A tyrosine on one of the target's helices lies at the heart of this binding site, where the CDR1 and CDR3 loops of a nanobody meet around its ring. The target is a DUF1810 domain-containing protein from Bacteroidota. All structures and outcomes described here are computed, and none has been confirmed by experiment.

Target sequence: MVKATALTEIKSGRKRSHWMWYVFPQIAGLGCSDMAKGYAIADLAEATDYLAHPVPGKRIKEITAALLGLDSHNAPQVMDNPDDLKLRPSMTLFALVEGAGSVLEAVLKKYFDGHKDQATIQLIR

Starting nanobody: QVQLQESGGGLVQPGGSLRLSCAASGSVSSENPMGWYRQAPGKQREQVATIKFLGSTDYADSVKGRFTISRDNAKNTVYLQMNSLKPEDTAVYYCNAQVVDPDRPPYSSWGQGTQVTVSS

Structure prediction before any mutation:
């Protein structure tokens, strides 16, 4: 359900509903709310398990690939505020996973000029 | 919608054990973080233990080593095993889930609570 909704919206060029926490989680320590803590990825080992998982791992890869297929390079236009601010940290985290593939780095290049989220890098250490 | 039903509370002597259960229904699945909070009379609700989708857990300092949270994904149920109970553990214990629903902003869902009383 969440994957089909998210994929349809991204393919149409714009996120319209609430699914960010399921699809693009971030490293622990960036947010303080119970929601942020509950969905946070604890470390690189958990990020690896997330990408290998047949449900959320397939979901993040498919939706990330759909983001690459858009004509737009404008994260706020595609993701809306504040969810556009969650994309770079999430892509930074998962791009550091060994064997993650090129899709995650390509999203960073397309939407963020290849600039990684430094707060995420510091928290992974 | 989302329903969380707690059970397993009761009266127990200091040093005893209880096991709380929280059955989730509706739009809650194993991907939703869940946990236990408690509220003693005259105090604010506090986190006791949480469990995330991939199994990592977090505990309040006051319960570390004594309480264990676990999840049975097939039953959509979260448990709190409470050992070495103390009078200070007396509270209403609430189940919580962090819900993501496409139709509304993410929110916390709460059960009705189950009373735990630790007394001689």
């Amino acid at each position: 359900m969440v994957k089909a909704t998210a994929l349809t919206e991204i393919k149409s060029g714009r996120k319209r509903s609430h699914w960010m926490w399921y699809v693009f989680p971030q490293i622990a320590g960036l947010g303080c709310s119970d929601m942020a803590k509950g969905y946070a990825i604890a470390d690189l080992a958990e990020a690896t398990d997330y990408l290998a998982h047949p449900v959320p791992g397939k979901r993040i890869k498919e939706i990330t690939a759909a983001l690459l297929g858009l004509d737009s390079h404008n994260a706020p236009q595609v993701m809306d505020n504040p969810d556009d601010l969650k994309l770079r940290p999430s892509m930074t985290l998962f791009a550091l996973v060994e064997g993650a593939g090129s899709v995650l780095e390509a999203v960073l290049k397309k939407y963020f000029d290849g600039h990684k989220d430094q707060a995420t890098i510091q928290l992974i250490r | 919608q989302v329903q969380l039903q707690e059970s397993g509370g009761g009266l127990v002597q200091p040093g005893g054990s209880l096991r709380l259960s929280c059955a989730a229904s509706g739009s809650v699945s194993s991907e939703n973080p869940m946990g236990w909070y408690r509220q003693a009379p005259g105090k604010q609700r506090e986190q006791v233990a949480t469990i995330k989708f991939l199994g990592s857990t977090d505990y309040a300092d006051s319960v570390k080593g004594r309480f264990t949270i676990s999840r049975d994904n097939a039953k959509n149920t979260v448990y709190l095993q409470m050992n070495s109970l103390k009078p200070e553990d007396t509270a209403v214990y609430y189940c919580n889930a962090q819900v993501v629903d496409p139709d509304r902003p993410p929110y916390s869902s709460w059960g009705q609570g189950t009373q735990v009383t630790v007394s001689s």

That tyrosine is target Tyr39, contacted by binder Asn32, Pro33, Gln98 and Val100. CDR3 also covers target His18, Trp21, Tyr22 and Met35, while CDR2 reaches Glu46, Tyr50 and Pro56. Each round modifies the best design so far, called the reference, initially the starting nanobody. Substitutions always refer to the binder.

In round 1, p.Leu54Asn + p.Ser56Phe + p.Pro106Leu is predicted to bind far worse. No reliable complex emerges, so only the old contacts offer clues. Binder Leu54 rested against target Glu46, Asp49 and Tyr50, and Pro106 against target His18, Trp21 and Met35. A polar amide and a more flexible loop may disturb both patches.

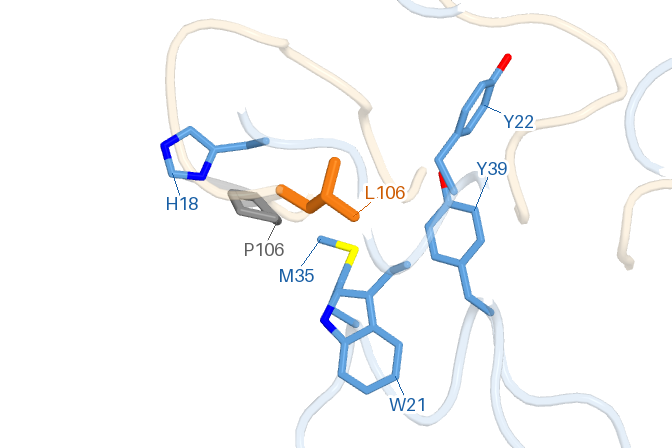
The p.Pro106Leu site beside target His18, Trp21 and Met35, with the old side chain gray, the new one orange and target residues blue. Only one of the repeated predictions is pictured each time, with dashes for its possible hydrogen bonds; only those that persist from model to model count as bonds in the text.

Round 2 tries p.Glu31Pro + p.Phe53Leu + p.Val100Tyr, and predicted binding is far worse, with no dependable placement. Proline cannot keep binder Glu31's salt bridge to target Arg59, and leucine removes the ring that lay against target His53 and Pro56. Tyrosine may also crowd the space Val100 occupied among target Trp21, Tyr22 and Tyr39.

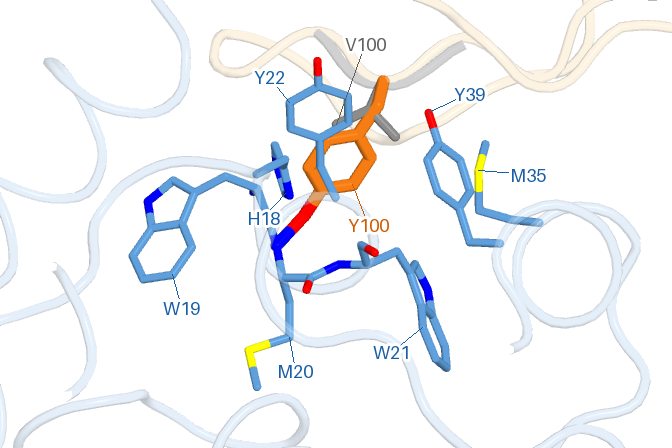
The p.Val100Tyr substitution among target Trp21, Tyr22 and Tyr39.

With p.Asn32Tyr + p.Pro33Val + p.Leu54Phe, round 3 is predicted to bind about as well as the reference, which stays. Binder position 32 loses its hydrogen bonds to target Tyr22 and Tyr39, while Val33 gains a backbone bond to Tyr39. Binder Phe54 trades target Asp49 for His53 and Pro56. The gains and losses may cancel.

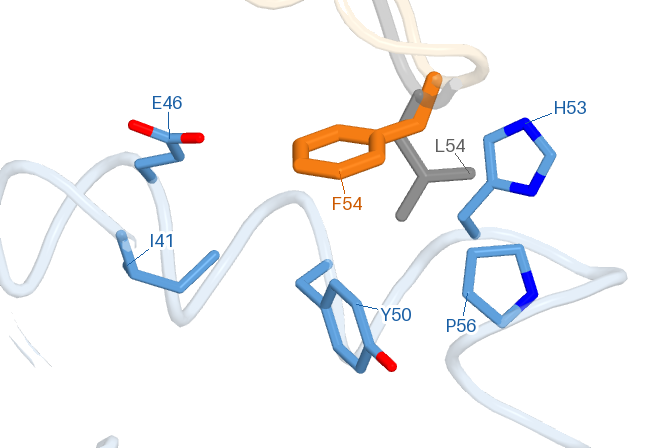
The p.Leu54Phe substitution near target Glu46, Tyr50 and His53, with the old binder overlaid on the new pose.

Round 4, p.Glu31Leu + p.Pro105His + p.Pro106Val, is predicted to bind far worse and yields no trustworthy arrangement. Both CDR3 prolines leaned on target His18, and their rigid rings probably shaped the loop. The charge paired with target Arg59 also disappears, so the cause remains unassigned.

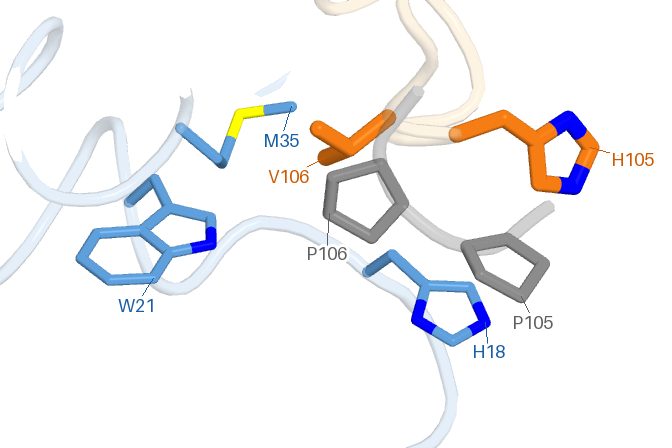
The p.Pro105His + p.Pro106Val pair near target His18, Trp21 and Met35, overlaid on the earlier pose.

For p.Glu31Asn + p.Phe53Gly in round 5, the prediction is far worse binding. The nanobody's position is uncertain, but asparagine lacks the charge that suited target Arg59, and glycine has no side chain to cover target His53 and Pro56.

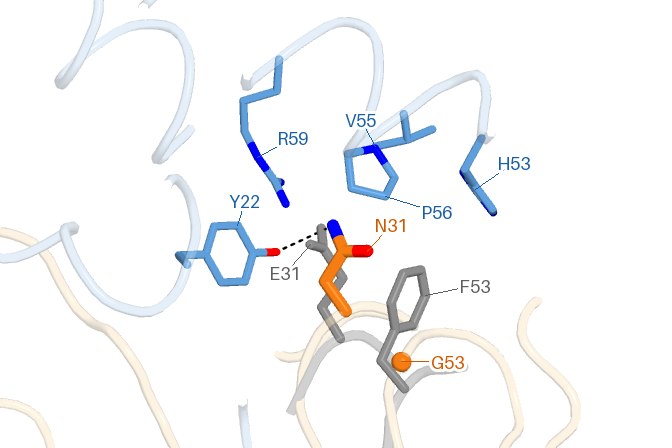
The p.Glu31Asn + p.Phe53Gly pair with target Tyr22, His53, Pro56 and Arg59.

Round 6 introduces p.Phe53Thr + p.Leu54His, which is predicted to bind worse. The small threonine only grazes target His53 and leaves Pro56. Binder His54 and Lys52 gain polar bonds to target Glu46, while binder Asn32 loses its bond to Tyr39. The new bonds apparently cannot offset these losses.

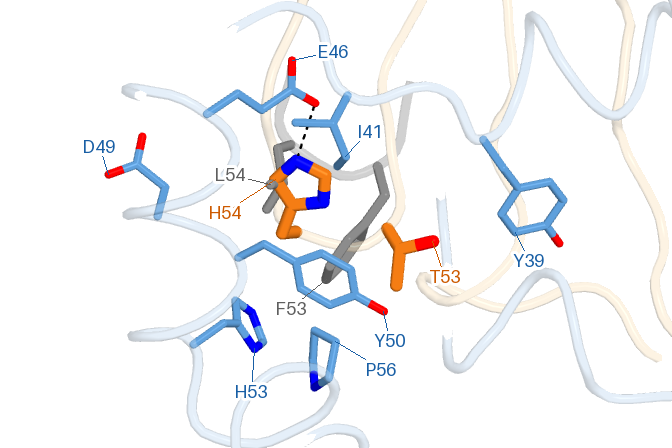
The p.Phe53Thr + p.Leu54His pair beside target Glu46, Tyr50, His53 and Pro56.

In round 7, p.Val99Thr + p.Pro106Tyr is predicted to bind far worse, without a credible complex. Binder Val99 had little contact to lose, so suspicion falls on replacing compact Pro106 with a bulky ring beside target Trp21, although neither substitution is tested alone.

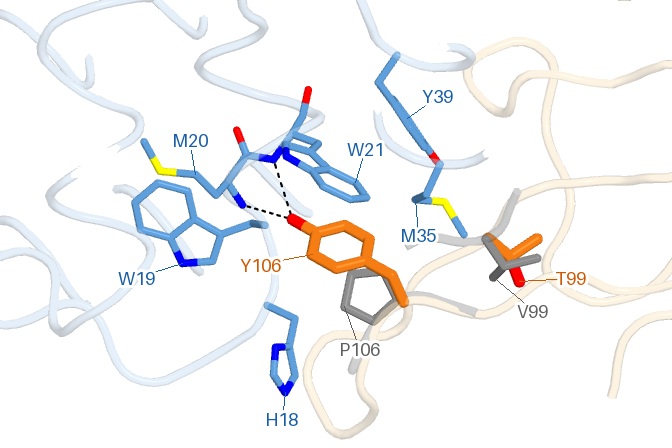
The p.Val99Thr + p.Pro106Tyr pair near target His18, Trp21, Met35 and Tyr39.

Round 8 combines p.Lys52Phe + p.Phe53Thr + p.Asp101Glu, giving far worse predicted binding and no settled pose. Binder Lys52 lay against target Gly38 and donated a hydrogen bond to the Ala40 backbone. A phenylalanine side chain cannot make that bond, and the neighbouring ring at 53 is removed too.

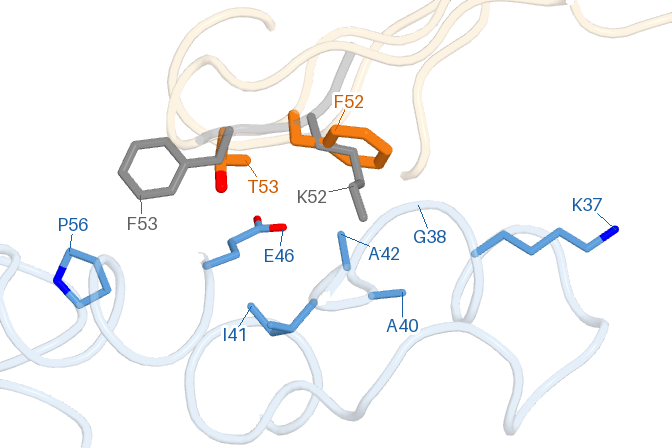
The p.Lys52Phe + p.Phe53Thr pair near target Gly38, Ala40 and Pro56.

Round 9, p.Asn32Tyr + p.Val99Ile + p.Asp101Thr, is predicted to bind better and becomes the reference. Binder Tyr32 replaces asparagine's hydrogen bonds with packing against target Tyr22, a ring it only brushed in round 3. Binder Ser29 and Ser56 gain hydrogen bonds to target Tyr22 and Glu46, respectively, while Leu54 slips off Glu46. Binder positions 99 and 101 remain peripheral, making the aromatic contact a plausible but unisolated contributor.

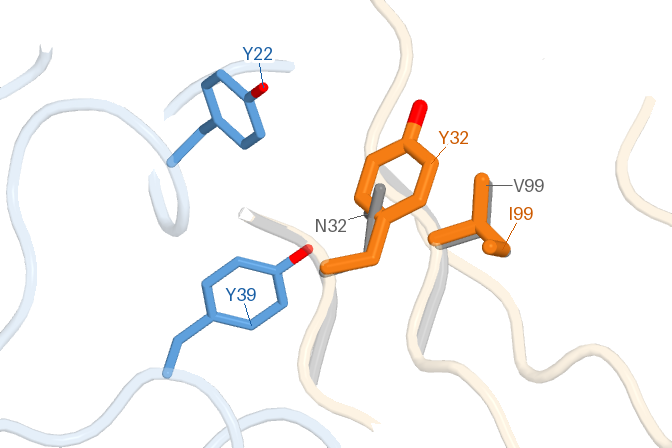
The p.Asn32Tyr + p.Val99Ile pair with target Tyr22 and Tyr39.

Adding p.Pro33Leu + p.Leu54Tyr + p.Ser56Thr in round 10 makes predicted binding worse. Leu33 gains a backbone bond to target Tyr39, and Tyr54 takes over the bond to target Glu46 from position 56. However, binder Tyr32 loses its packing on Tyr22, and framework Tyr37 releases target Asp34. These remote losses may outweigh the local gains.

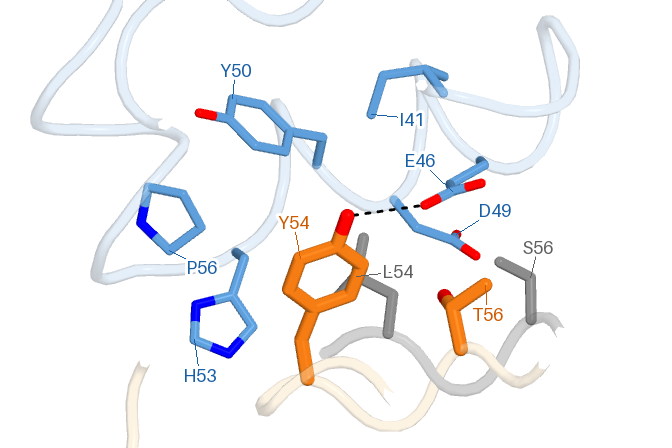
The p.Leu54Tyr + p.Ser56Thr pair near target Glu46, Asp49 and Tyr50.

Round 11 tests p.Gln98Met alone, which is predicted to bind better and is carried forward. This CDR3 residue keeps its contacts with target Asp34 and Met35 and its backbone bond to Tyr39, and now reaches Gly38. Although binder Pro106 loses contact with target His18, flexible, nonpolar methionine seems to fit this helix surface better than an amide.

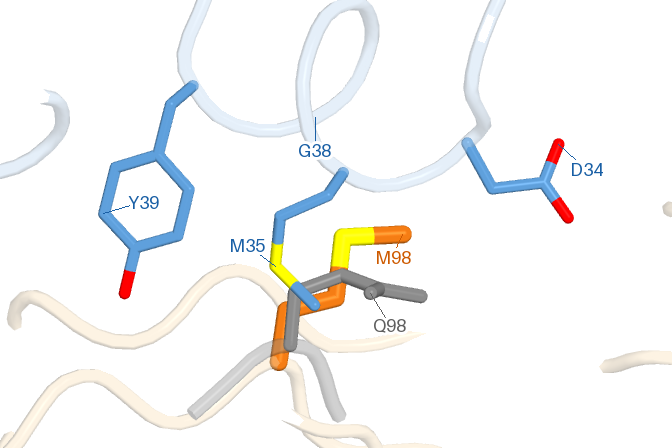
The p.Gln98Met substitution against target Asp34, Met35, Gly38 and Tyr39.

With p.Lys52Arg + p.Ser108Gln, round 12 is predicted to bind better, giving a new reference. Arginine gives up the salt bridge to target Glu46 that lysine had acquired, but its branched head hydrogen-bonds to the backbones of target Lys37 and Ala40. Where binder Ser108 merely skimmed target Met35, the longer glutamine bonds to and rests against Asp34. Either gain could compensate for binder Ser29 and Glu31 letting go of target Tyr22.

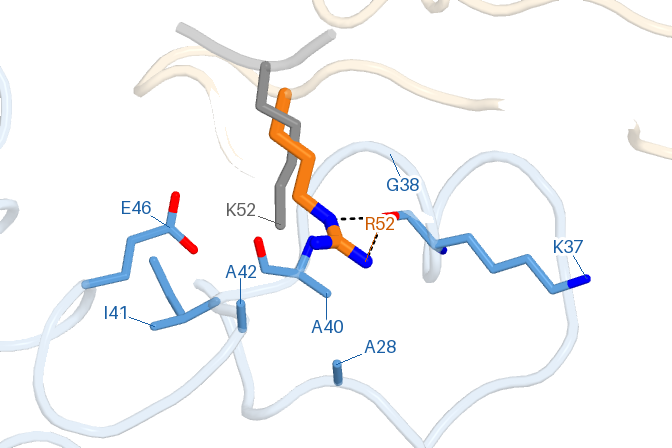
The p.Lys52Arg substitution beside target Lys37, Gly38, Ala40 and Glu46.

In round 13, p.Arg52Glu + p.Tyr107Thr is predicted to bind far worse, and the nanobody cannot be placed reliably. Glutamate cannot donate the hydrogen bonds arginine offered the target backbone. Binder Tyr107 scarcely met target Met35, though it may have supported CDR3.

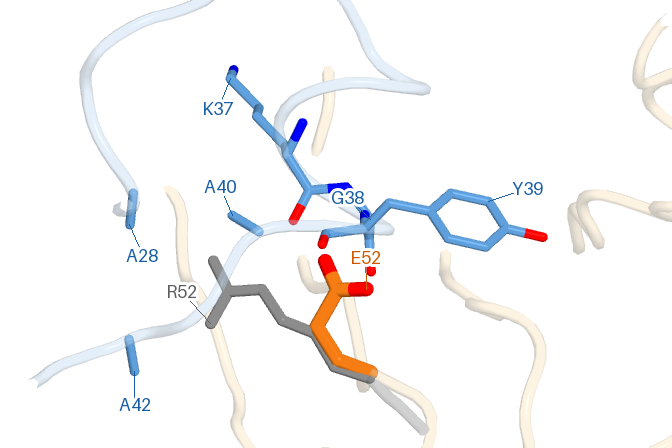
The p.Arg52Glu substitution near target Lys37, Gly38 and Ala40, overlaid on the earlier pose.

Round 14 makes the single substitution p.Arg52Tyr, and predicted binding is far worse, again with no convincing complex. Here position 52 alone is responsible. A rigid ring presumably cannot reach the target backbone around Ala40 as flexible, positively charged lysine and arginine do.

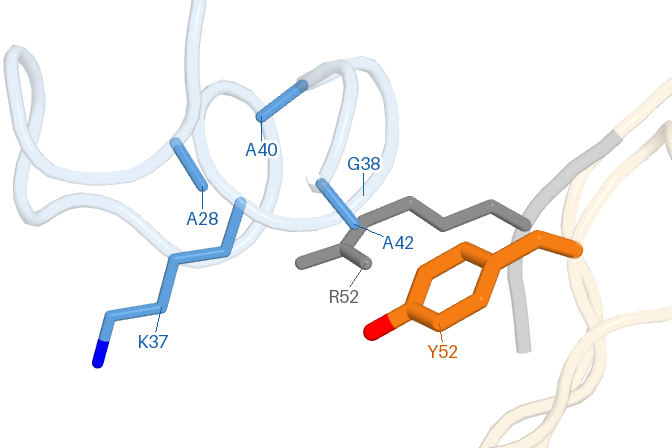
The p.Arg52Tyr substitution beside target Lys37, Gly38 and Ala40.

Round 15's p.Phe53His + p.Thr101His is predicted to bind far worse. The binder's new histidine at 53 keeps target Pro56 but loses the target's own His53, while position 101 stays marginal. Binder Leu54 also leaves target Asp49, and Gln108 leaves Asp34. A smaller, more polar ring may seat CDR2 poorly, though the contacts only partly explain so large a drop.

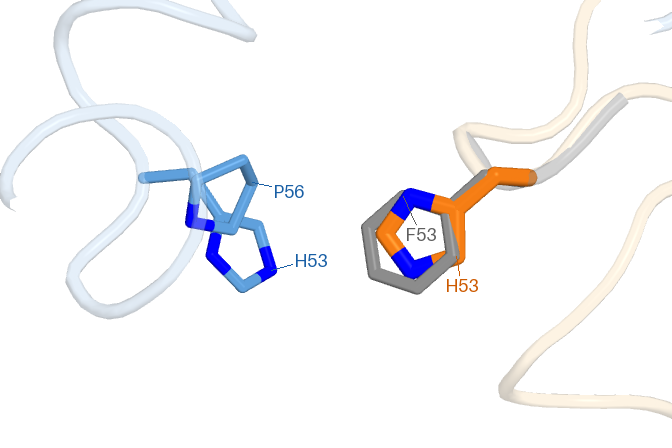
The p.Phe53His substitution with target His53 and Pro56.

In round 16, p.Val100Lys is predicted to bind worse. Lysine retains valine's contacts with target Tyr22 and Tyr39 but loses Trp21 and brings a positive charge near Arg59. Binder Gln108 also releases target Asp34. Repulsion and poorer packing probably outweigh the regained salt bridge between binder Glu31 and target Arg59.

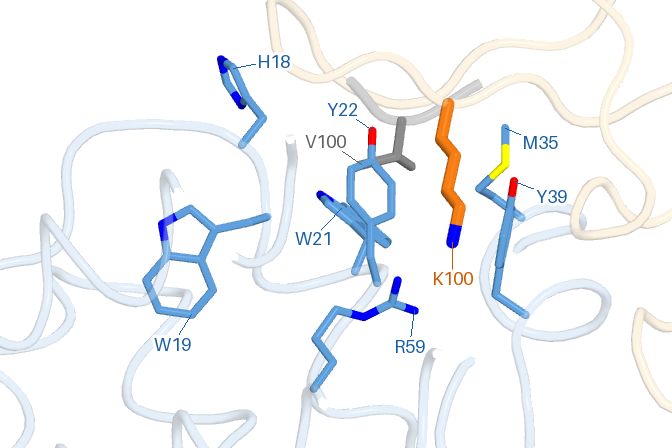
The p.Val100Lys substitution among target Trp21, Tyr22, Tyr39 and Arg59.

The best design overall is the round 12 reference, carrying p.Asn32Tyr + p.Lys52Arg + p.Gln98Met + p.Val99Ile + p.Asp101Thr + p.Ser108Gln. It is predicted to bind far better than the starting nanobody, with a confidently modelled interface.

Final sequence: QVQLQESGGGLVQPGGSLRLSCAASGSVSSEYPMGWYRQAPGKQREQVATIRFLGSTDYADSVKGRFTISRDNAKNTVYLQMNSLKPEDTAVYYCNAMIVTPDRPPYQSWGQGTQVTVSS

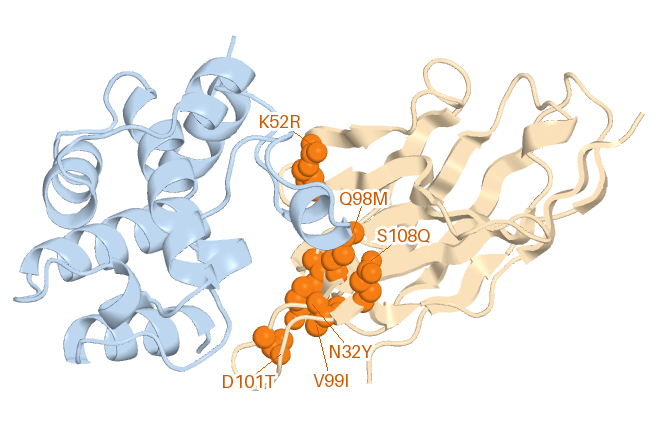
The whole final complex, with the target pale blue, the binder pale orange and side chains that differ from the start as orange spheres.

The predictions favor a binder that surrounds target Tyr39 and its neighbours with nonpolar side chains: Pro33, flexible Met98 and compact Val100. They favor a long, positively charged hydrogen-bond donor at 52 for the target backbone, polar partners for target Asp34 in Tyr37 and Gln108, and Ser56 for target Glu46. They also support keeping aromatic Phe53, a hydrophobic residue at 54 and the CDR3 prolines beside target His18 and Trp21, though that evidence comes from combined substitutions. The choices to avoid are acidic or aromatic residues at 52, lysine at 100 and, less certainly, smaller or more polar residues at 53 and replacements for Pro106.